# Side-chain edits in a minibinder against a DsrE/DsrF-like protein

The target was a DsrE/DsrF-like family protein from Alphaproteobacteria.

Target sequence: MDVLLHITSPDAARIGASLGRALSEQGASWGCFLTNDGVKALVDPAFAVASKNAARVAVCEHSWDLHMAGLDCPVERGSQTVNSALMAEAGRVISL

Starting binder sequence: GLPSIKLKGNSFIIQDKHKGKIIRMLISFPEDSEKDIELFAENLEETMEKIYKKFEEEGYDKEGKEITIELKKKDEILPLTVKLLEVEKLN

All structures and binding outcomes described here were predicted by computation, and none was measured in an assay.

1. D16Q, K17T, L44Q and M48W in the binder were expected to lower affinity. On the binder's first strand, Gln16 replaced a salt bridge to target Arg92 with a neutral hydrogen bond, and Thr17 lost lysine's hydrogen bonds to the target backbone. In the binder's helix, Gln44 moved to target Leu19 and Leu23, while Trp48 touched Arg92 and Ile94. The pose shifted and the strand pairing with target Ser95 broke, possibly outweighing the new packing.

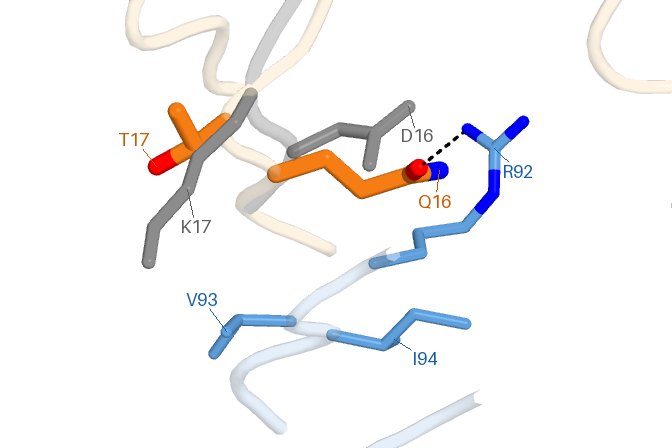
D16Q and K17T near target Arg92, Val93 and Ile94, with the old binder overlaid on the new pose, old side chains gray, new ones orange and target residues blue. Only one of the repeated predictions is pictured each time, with dashes for its possible hydrogen bonds; the description keeps to bonds found in a majority of the models.

2. Relative to the parent sequence, Q15K, S28T, D32Y and G64L were predicted to bind better, and the candidate became the new parent. Binder Lys15 kept the backbone hydrogen bond to target Val93, while Thr28 and Leu64 made no lasting contact. The likeliest contributor was the binder's loop residue Tyr32, whose ring lay against hydrophobic target Ile15 where aspartate had found no steady partner.

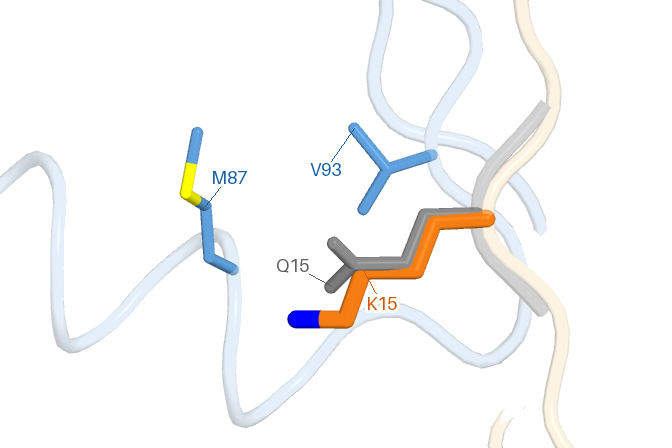
Q15K with target Met87 and Val93.

3. For E42F and M48L, the prediction was essentially unchanged affinity, so the parent sequence stayed. In the binder's helix, Phe42 removed a negative charge near target Glu25 and rested on Ala22, Glu25 and Gln26. Leu48, however, only grazed target Arg92, against which methionine had packed. The pose and strand pairing shifted, and gains and losses may have cancelled.

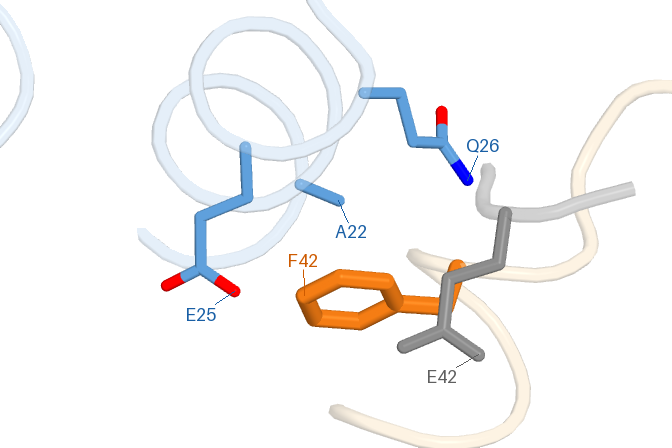
E42F with target Ala22, Glu25 and Gln26.

4. F12R and E42Y in the binder were expected to reduce affinity sharply, and no reliable pose emerged. Binder Phe12 had lain against Ile94 and Leu96 on the target's strand, a hydrophobic surface poorly suited to charged arginine. Since an aromatic ring at binder position 42 had been tolerated in candidate 3, F12R was the stronger suspect.

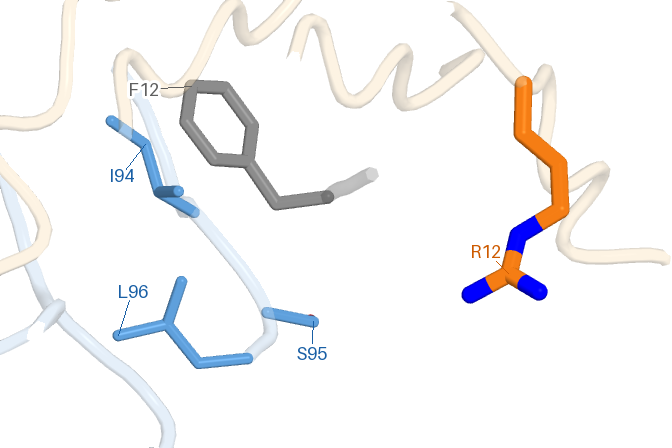
F12R overlaid on the earlier pose, with target Ile94, Ser95 and Leu96.

5. Against the parent sequence, K15Y and E34R were predicted to bind about equally well and were not kept. Binder Tyr15 preserved the backbone bond to target Val93 and added packing there. Arg34, in the binder's helix, gave up glutamate's salt bridge to target Arg14 and sat near the like charge of Arg21. Either that bridge mattered little or gains along the strand offset its loss.

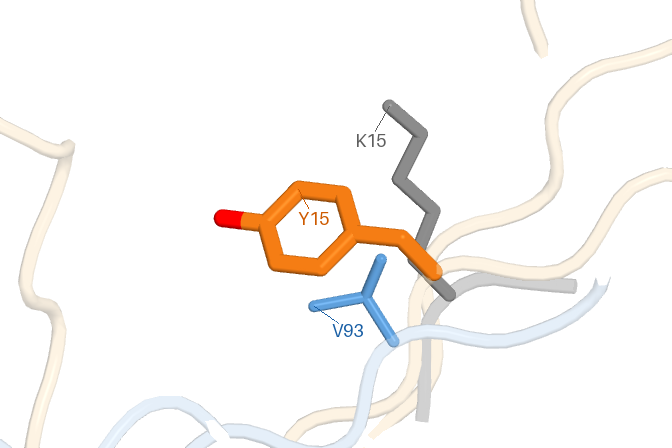
K15Y with target Val93.

6. With E42K and M48G, modelled affinity fell steeply. Binder Lys42 turned the repulsion from target Glu25 into a salt bridge, but Gly48 had no side chain to cover target Arg92, and the bridge from binder Glu45 to that arginine disappeared. Glycine also tends to destabilize helices. The damage around Arg92 plausibly outweighed the new charge pair.

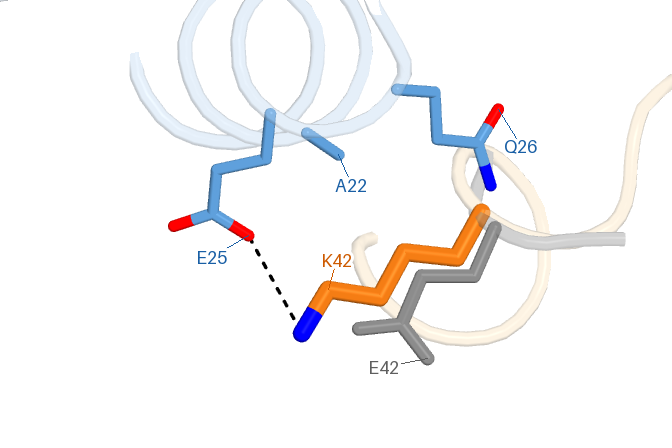
E42K with target Ala22, Glu25 and Gln26.

7. K6Y, I37L, E38A and M48L in the binder were expected to weaken binding greatly. Binder Ile37 had fitted against Ile15, Ser18 and Leu19 on the target's helix, whereas leucine reached only Ile15. Ala38 lost the salt bridge to target Arg21, and binder Glu34 lost its bridge to Arg14 as the pose moved. Tyr6 made no stable contact and Leu48 still touched Arg92, so poorer contact between the helices seemed the likeliest cause.

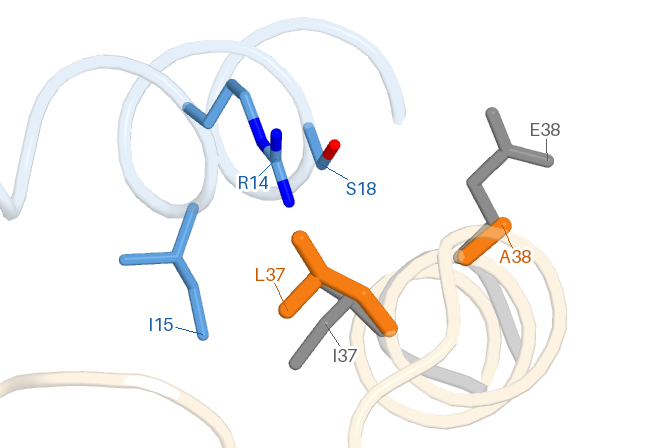
I37L and E38A with target Arg14, Ile15 and Ser18, the old binder overlaid on the new pose.

8. Compared with the parent sequence, K15Q and E45D were predicted to bind better, and both were carried forward. Binder position 15 returned to its original glutamine, still bonded through the backbone to target Val93. Asp45, in the binder's helix, held the salt bridge to target Arg92 with a shorter side chain. Its lower flexibility might have helped, but the contacts did not explain the gain.

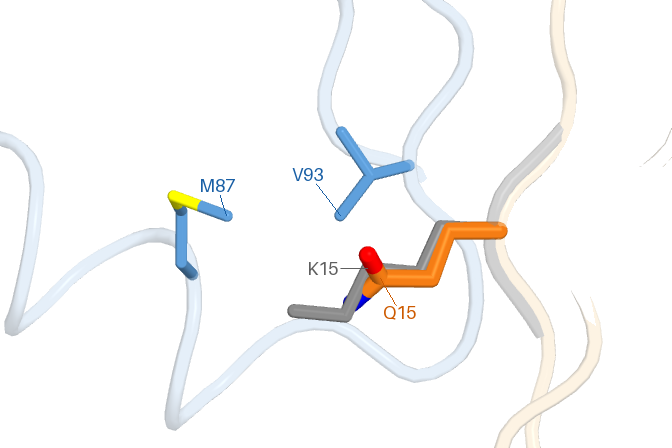
K15Q with target Met87 and Val93.

9. For D16Q and Y32K, the computed result was a large loss of affinity. As in candidate 1, binder Gln16 offered target Arg92 a hydrogen bond in place of a salt bridge. Binder Lys32 still touched target Ile15, but lacked tyrosine's broad ring and brought a positive charge toward a helix bearing Arg14. Either edit could have been responsible.

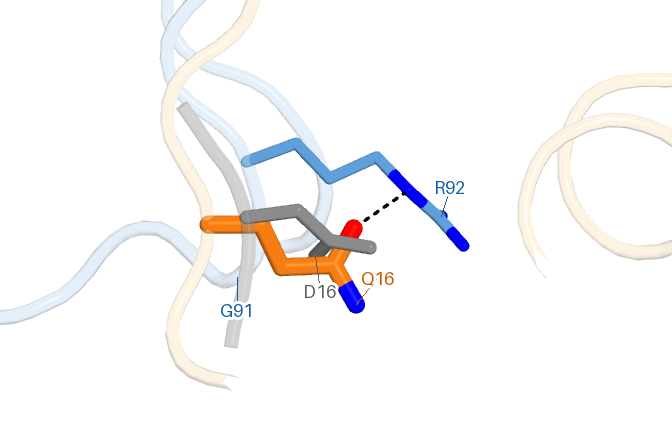
D16Q with target Gly91 and Arg92.

10. A41V and E76K in the binder were expected to raise affinity, and this candidate became the parent sequence. Ala41, in the binder's helix, had only brushed the target's helix, whereas the larger valine packed against Ala22 and Leu23. Binder Phe12 also gained contact with target Ile15 and Leu19. Position 76 had no steady target contact before or after, so the gain probably came from better hydrophobic filling.

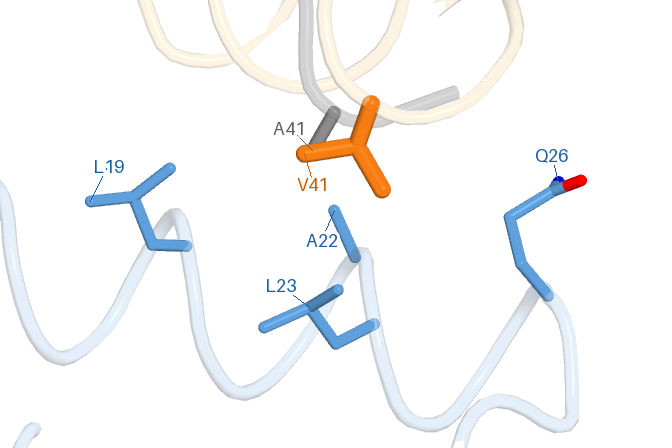
A41V with target Leu19, Ala22, Leu23 and Gln26.

11. Relative to the parent sequence, N10F and Y32Q were predicted to bind far worse, with no dependable pose. In the parent, binder Tyr32 packed against target Arg14 and Ile15 and hydrogen-bonded to Ser18, a combination glutamine would struggle to reproduce. Binder Asn10 had only skimmed target Ile15, but a bulky replacement could also have disturbed its loop.

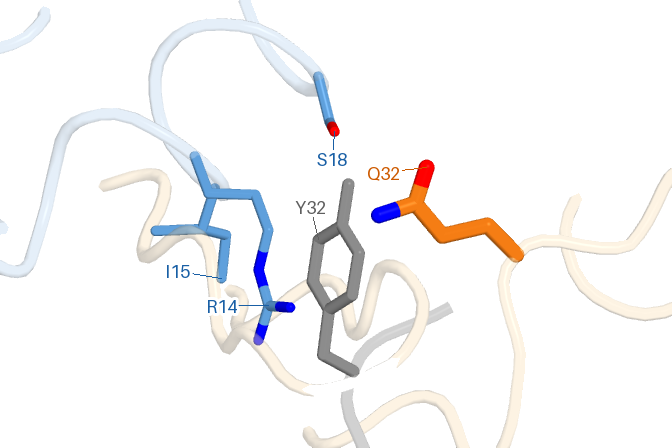
Y32Q overlaid on the earlier pose, with target Arg14, Ile15 and Ser18.

12. With F12Y, I13Q, Q15R and K17D, all on the binder's first strand, predicted affinity dropped severely and the pose was unresolved. Binder Phe12 had nestled among target Ile15, Leu19, Ile94 and Leu96, where a tyrosine hydroxyl might be buried without a partner. Ile13 and Gln15 had supplied the backbone pairing, while Lys17 had made little contact. No single edit could be blamed.

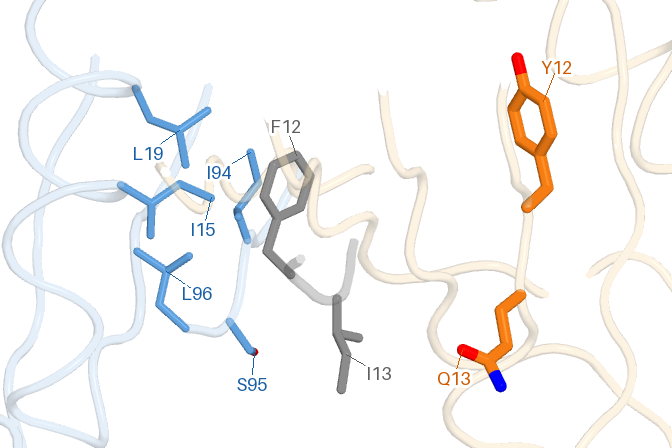
F12Y and I13Q overlaid on the earlier pose, with target Ile15, Leu19, Ile94, Ser95 and Leu96.

13. N10Q, F12V, E38Q and V41R in the binder were expected to lower affinity drastically, and again no trustworthy pose resulted. Val12 would probably underfill the site of the phenylalanine ring, while Arg41 would force a long, charged side chain against target Ala22 and Leu23. Gln10 altered a marginal contact, and any benefit from Gln38 removing a like charge near target Glu25 was hidden.

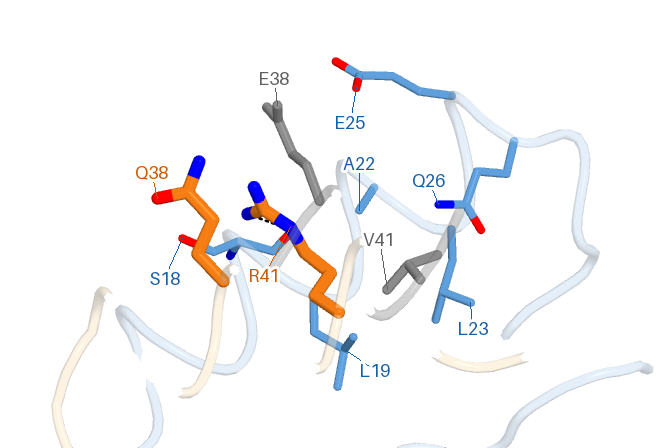
V41R and E38Q with target Ser18, Leu19, Ala22, Leu23, Glu25 and Gln26.

14. Set against the parent sequence, L7I, S11L, D16F and V41A were predicted to bind much worse. Binder Ile7 kept the contact with target Leu96, and Leu11 lost only a faint one with Ile15. More tellingly, Phe16 could touch target Arg92 but not pair with its charge, and Ala41 reverted to glancing contact with the target's helix. Binder Tyr32 also lost its hydrogen bond to target Ser18.

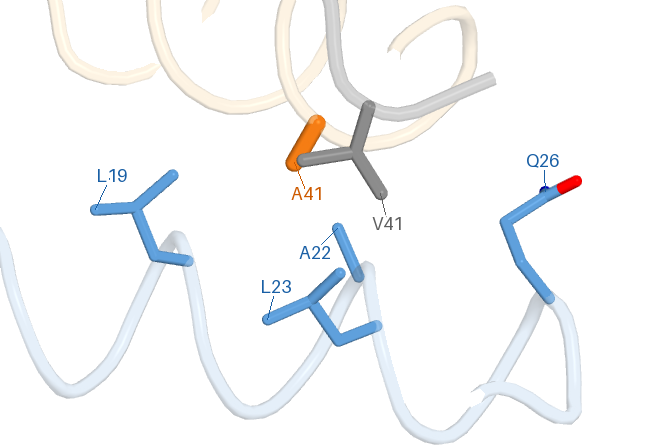
V41A with target Leu19, Ala22, Leu23 and Gln26.

15. For F12L and Y32R, the prediction was a large fall in affinity. Binder Leu12 retained target Ile94 and Leu96 but no longer reached Ile15 and Leu19, suggesting that hydrophobicity without sufficient size was inadequate. Binder Arg32 touched target Ile15 and hydrogen-bonded to the Asp11 backbone, yet lost tyrosine's contacts with Arg14 and Ser18. Binder Glu34 also lost its salt bridge to target Arg21.

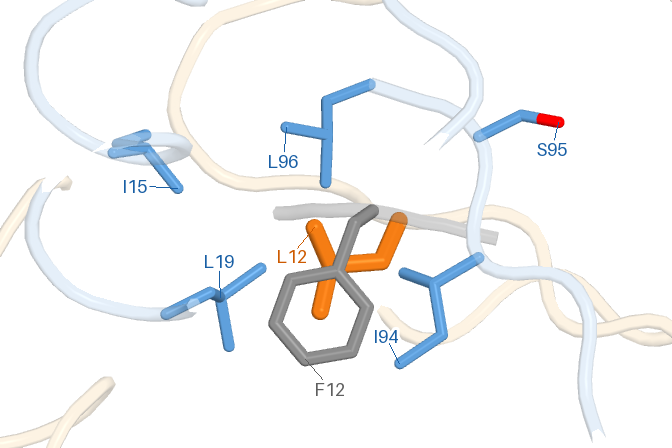
F12L with target Ile15, Leu19, Ile94, Ser95 and Leu96.

16. Y32E and I37L in the binder were expected to lower affinity, and the parent sequence was retained. Binder Glu32 formed a salt bridge with target Arg14 but gave up the packing on Ile15 and the hydrogen bond to Ser18. Leu37 also lost target Ser18, and binder Phe12 slipped off Ile15. The charge pair apparently did not repay the poorer fit.

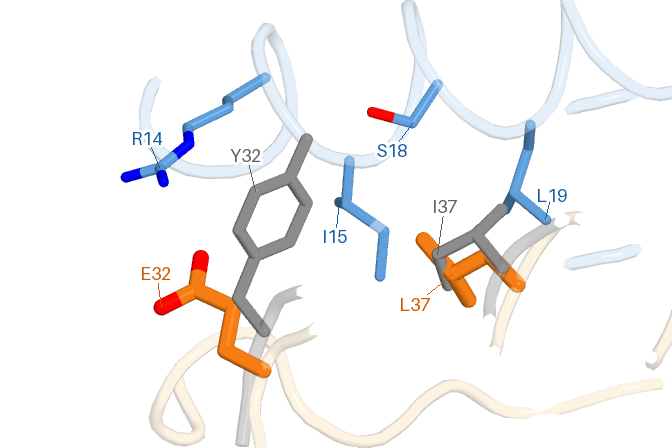
I37L and Y32E with target Arg14, Ile15, Ser18 and Leu19.

Candidate 10 was the best design overall, carrying S28T, D32Y, A41V, E45D, G64L and E76K. It was predicted to bind far better than the starting binder, with a confidently modelled interface.

Final binder sequence: GLPSIKLKGNSFIIQDKHKGKIIRMLITFPEYSEKDIELFVENLDETMEKIYKKFEEEGYDKELKEITIELKKKDKILPLTVKLLEVEKLN

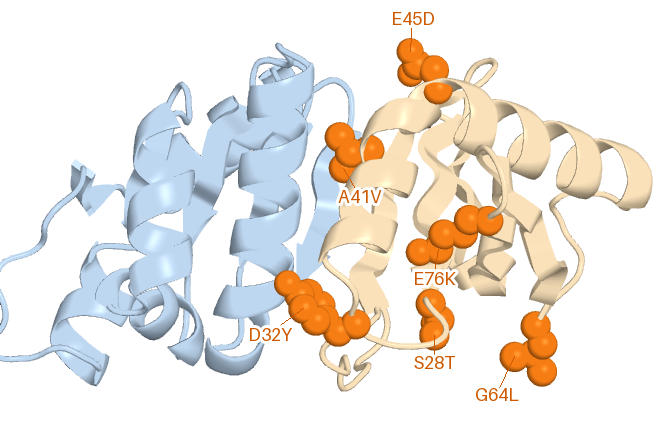
The final complex, with the target pale blue, the binder pale orange and side chains differing from the start shown as orange spheres.

The predictions favored a binder that paired with the target's strand and packed closely against its helix. Binder positions 13 and 15 supplied backbone hydrogen bonds to target Ser95 and Val93, and position 15 accepted varied side chains. Phenylalanine at binder position 12 spanned target Ile15, Leu19, Ile94 and Leu96, with Leu7 also covering Leu96. Along the target's helix, the preferred binder residues were tyrosine at 32, offering a ring and a hydroxyl, and the branched hydrophobics isoleucine at 37 and valine at 41. Target Arg92 was best met by aspartates at binder positions 16 and 45, with nonpolar packing from Leu44 and Met48.

The predictions disfavored candidates that replaced binder Phe12, Tyr32 or Ile37, removed the charge at 16, put alanine or arginine in place of Val41, or placed glycine at 48. New salt bridges to target Arg14 or Glu25 did not rescue candidates that lost packing. Because edits always came in groups, these preferences remained inferences about each position.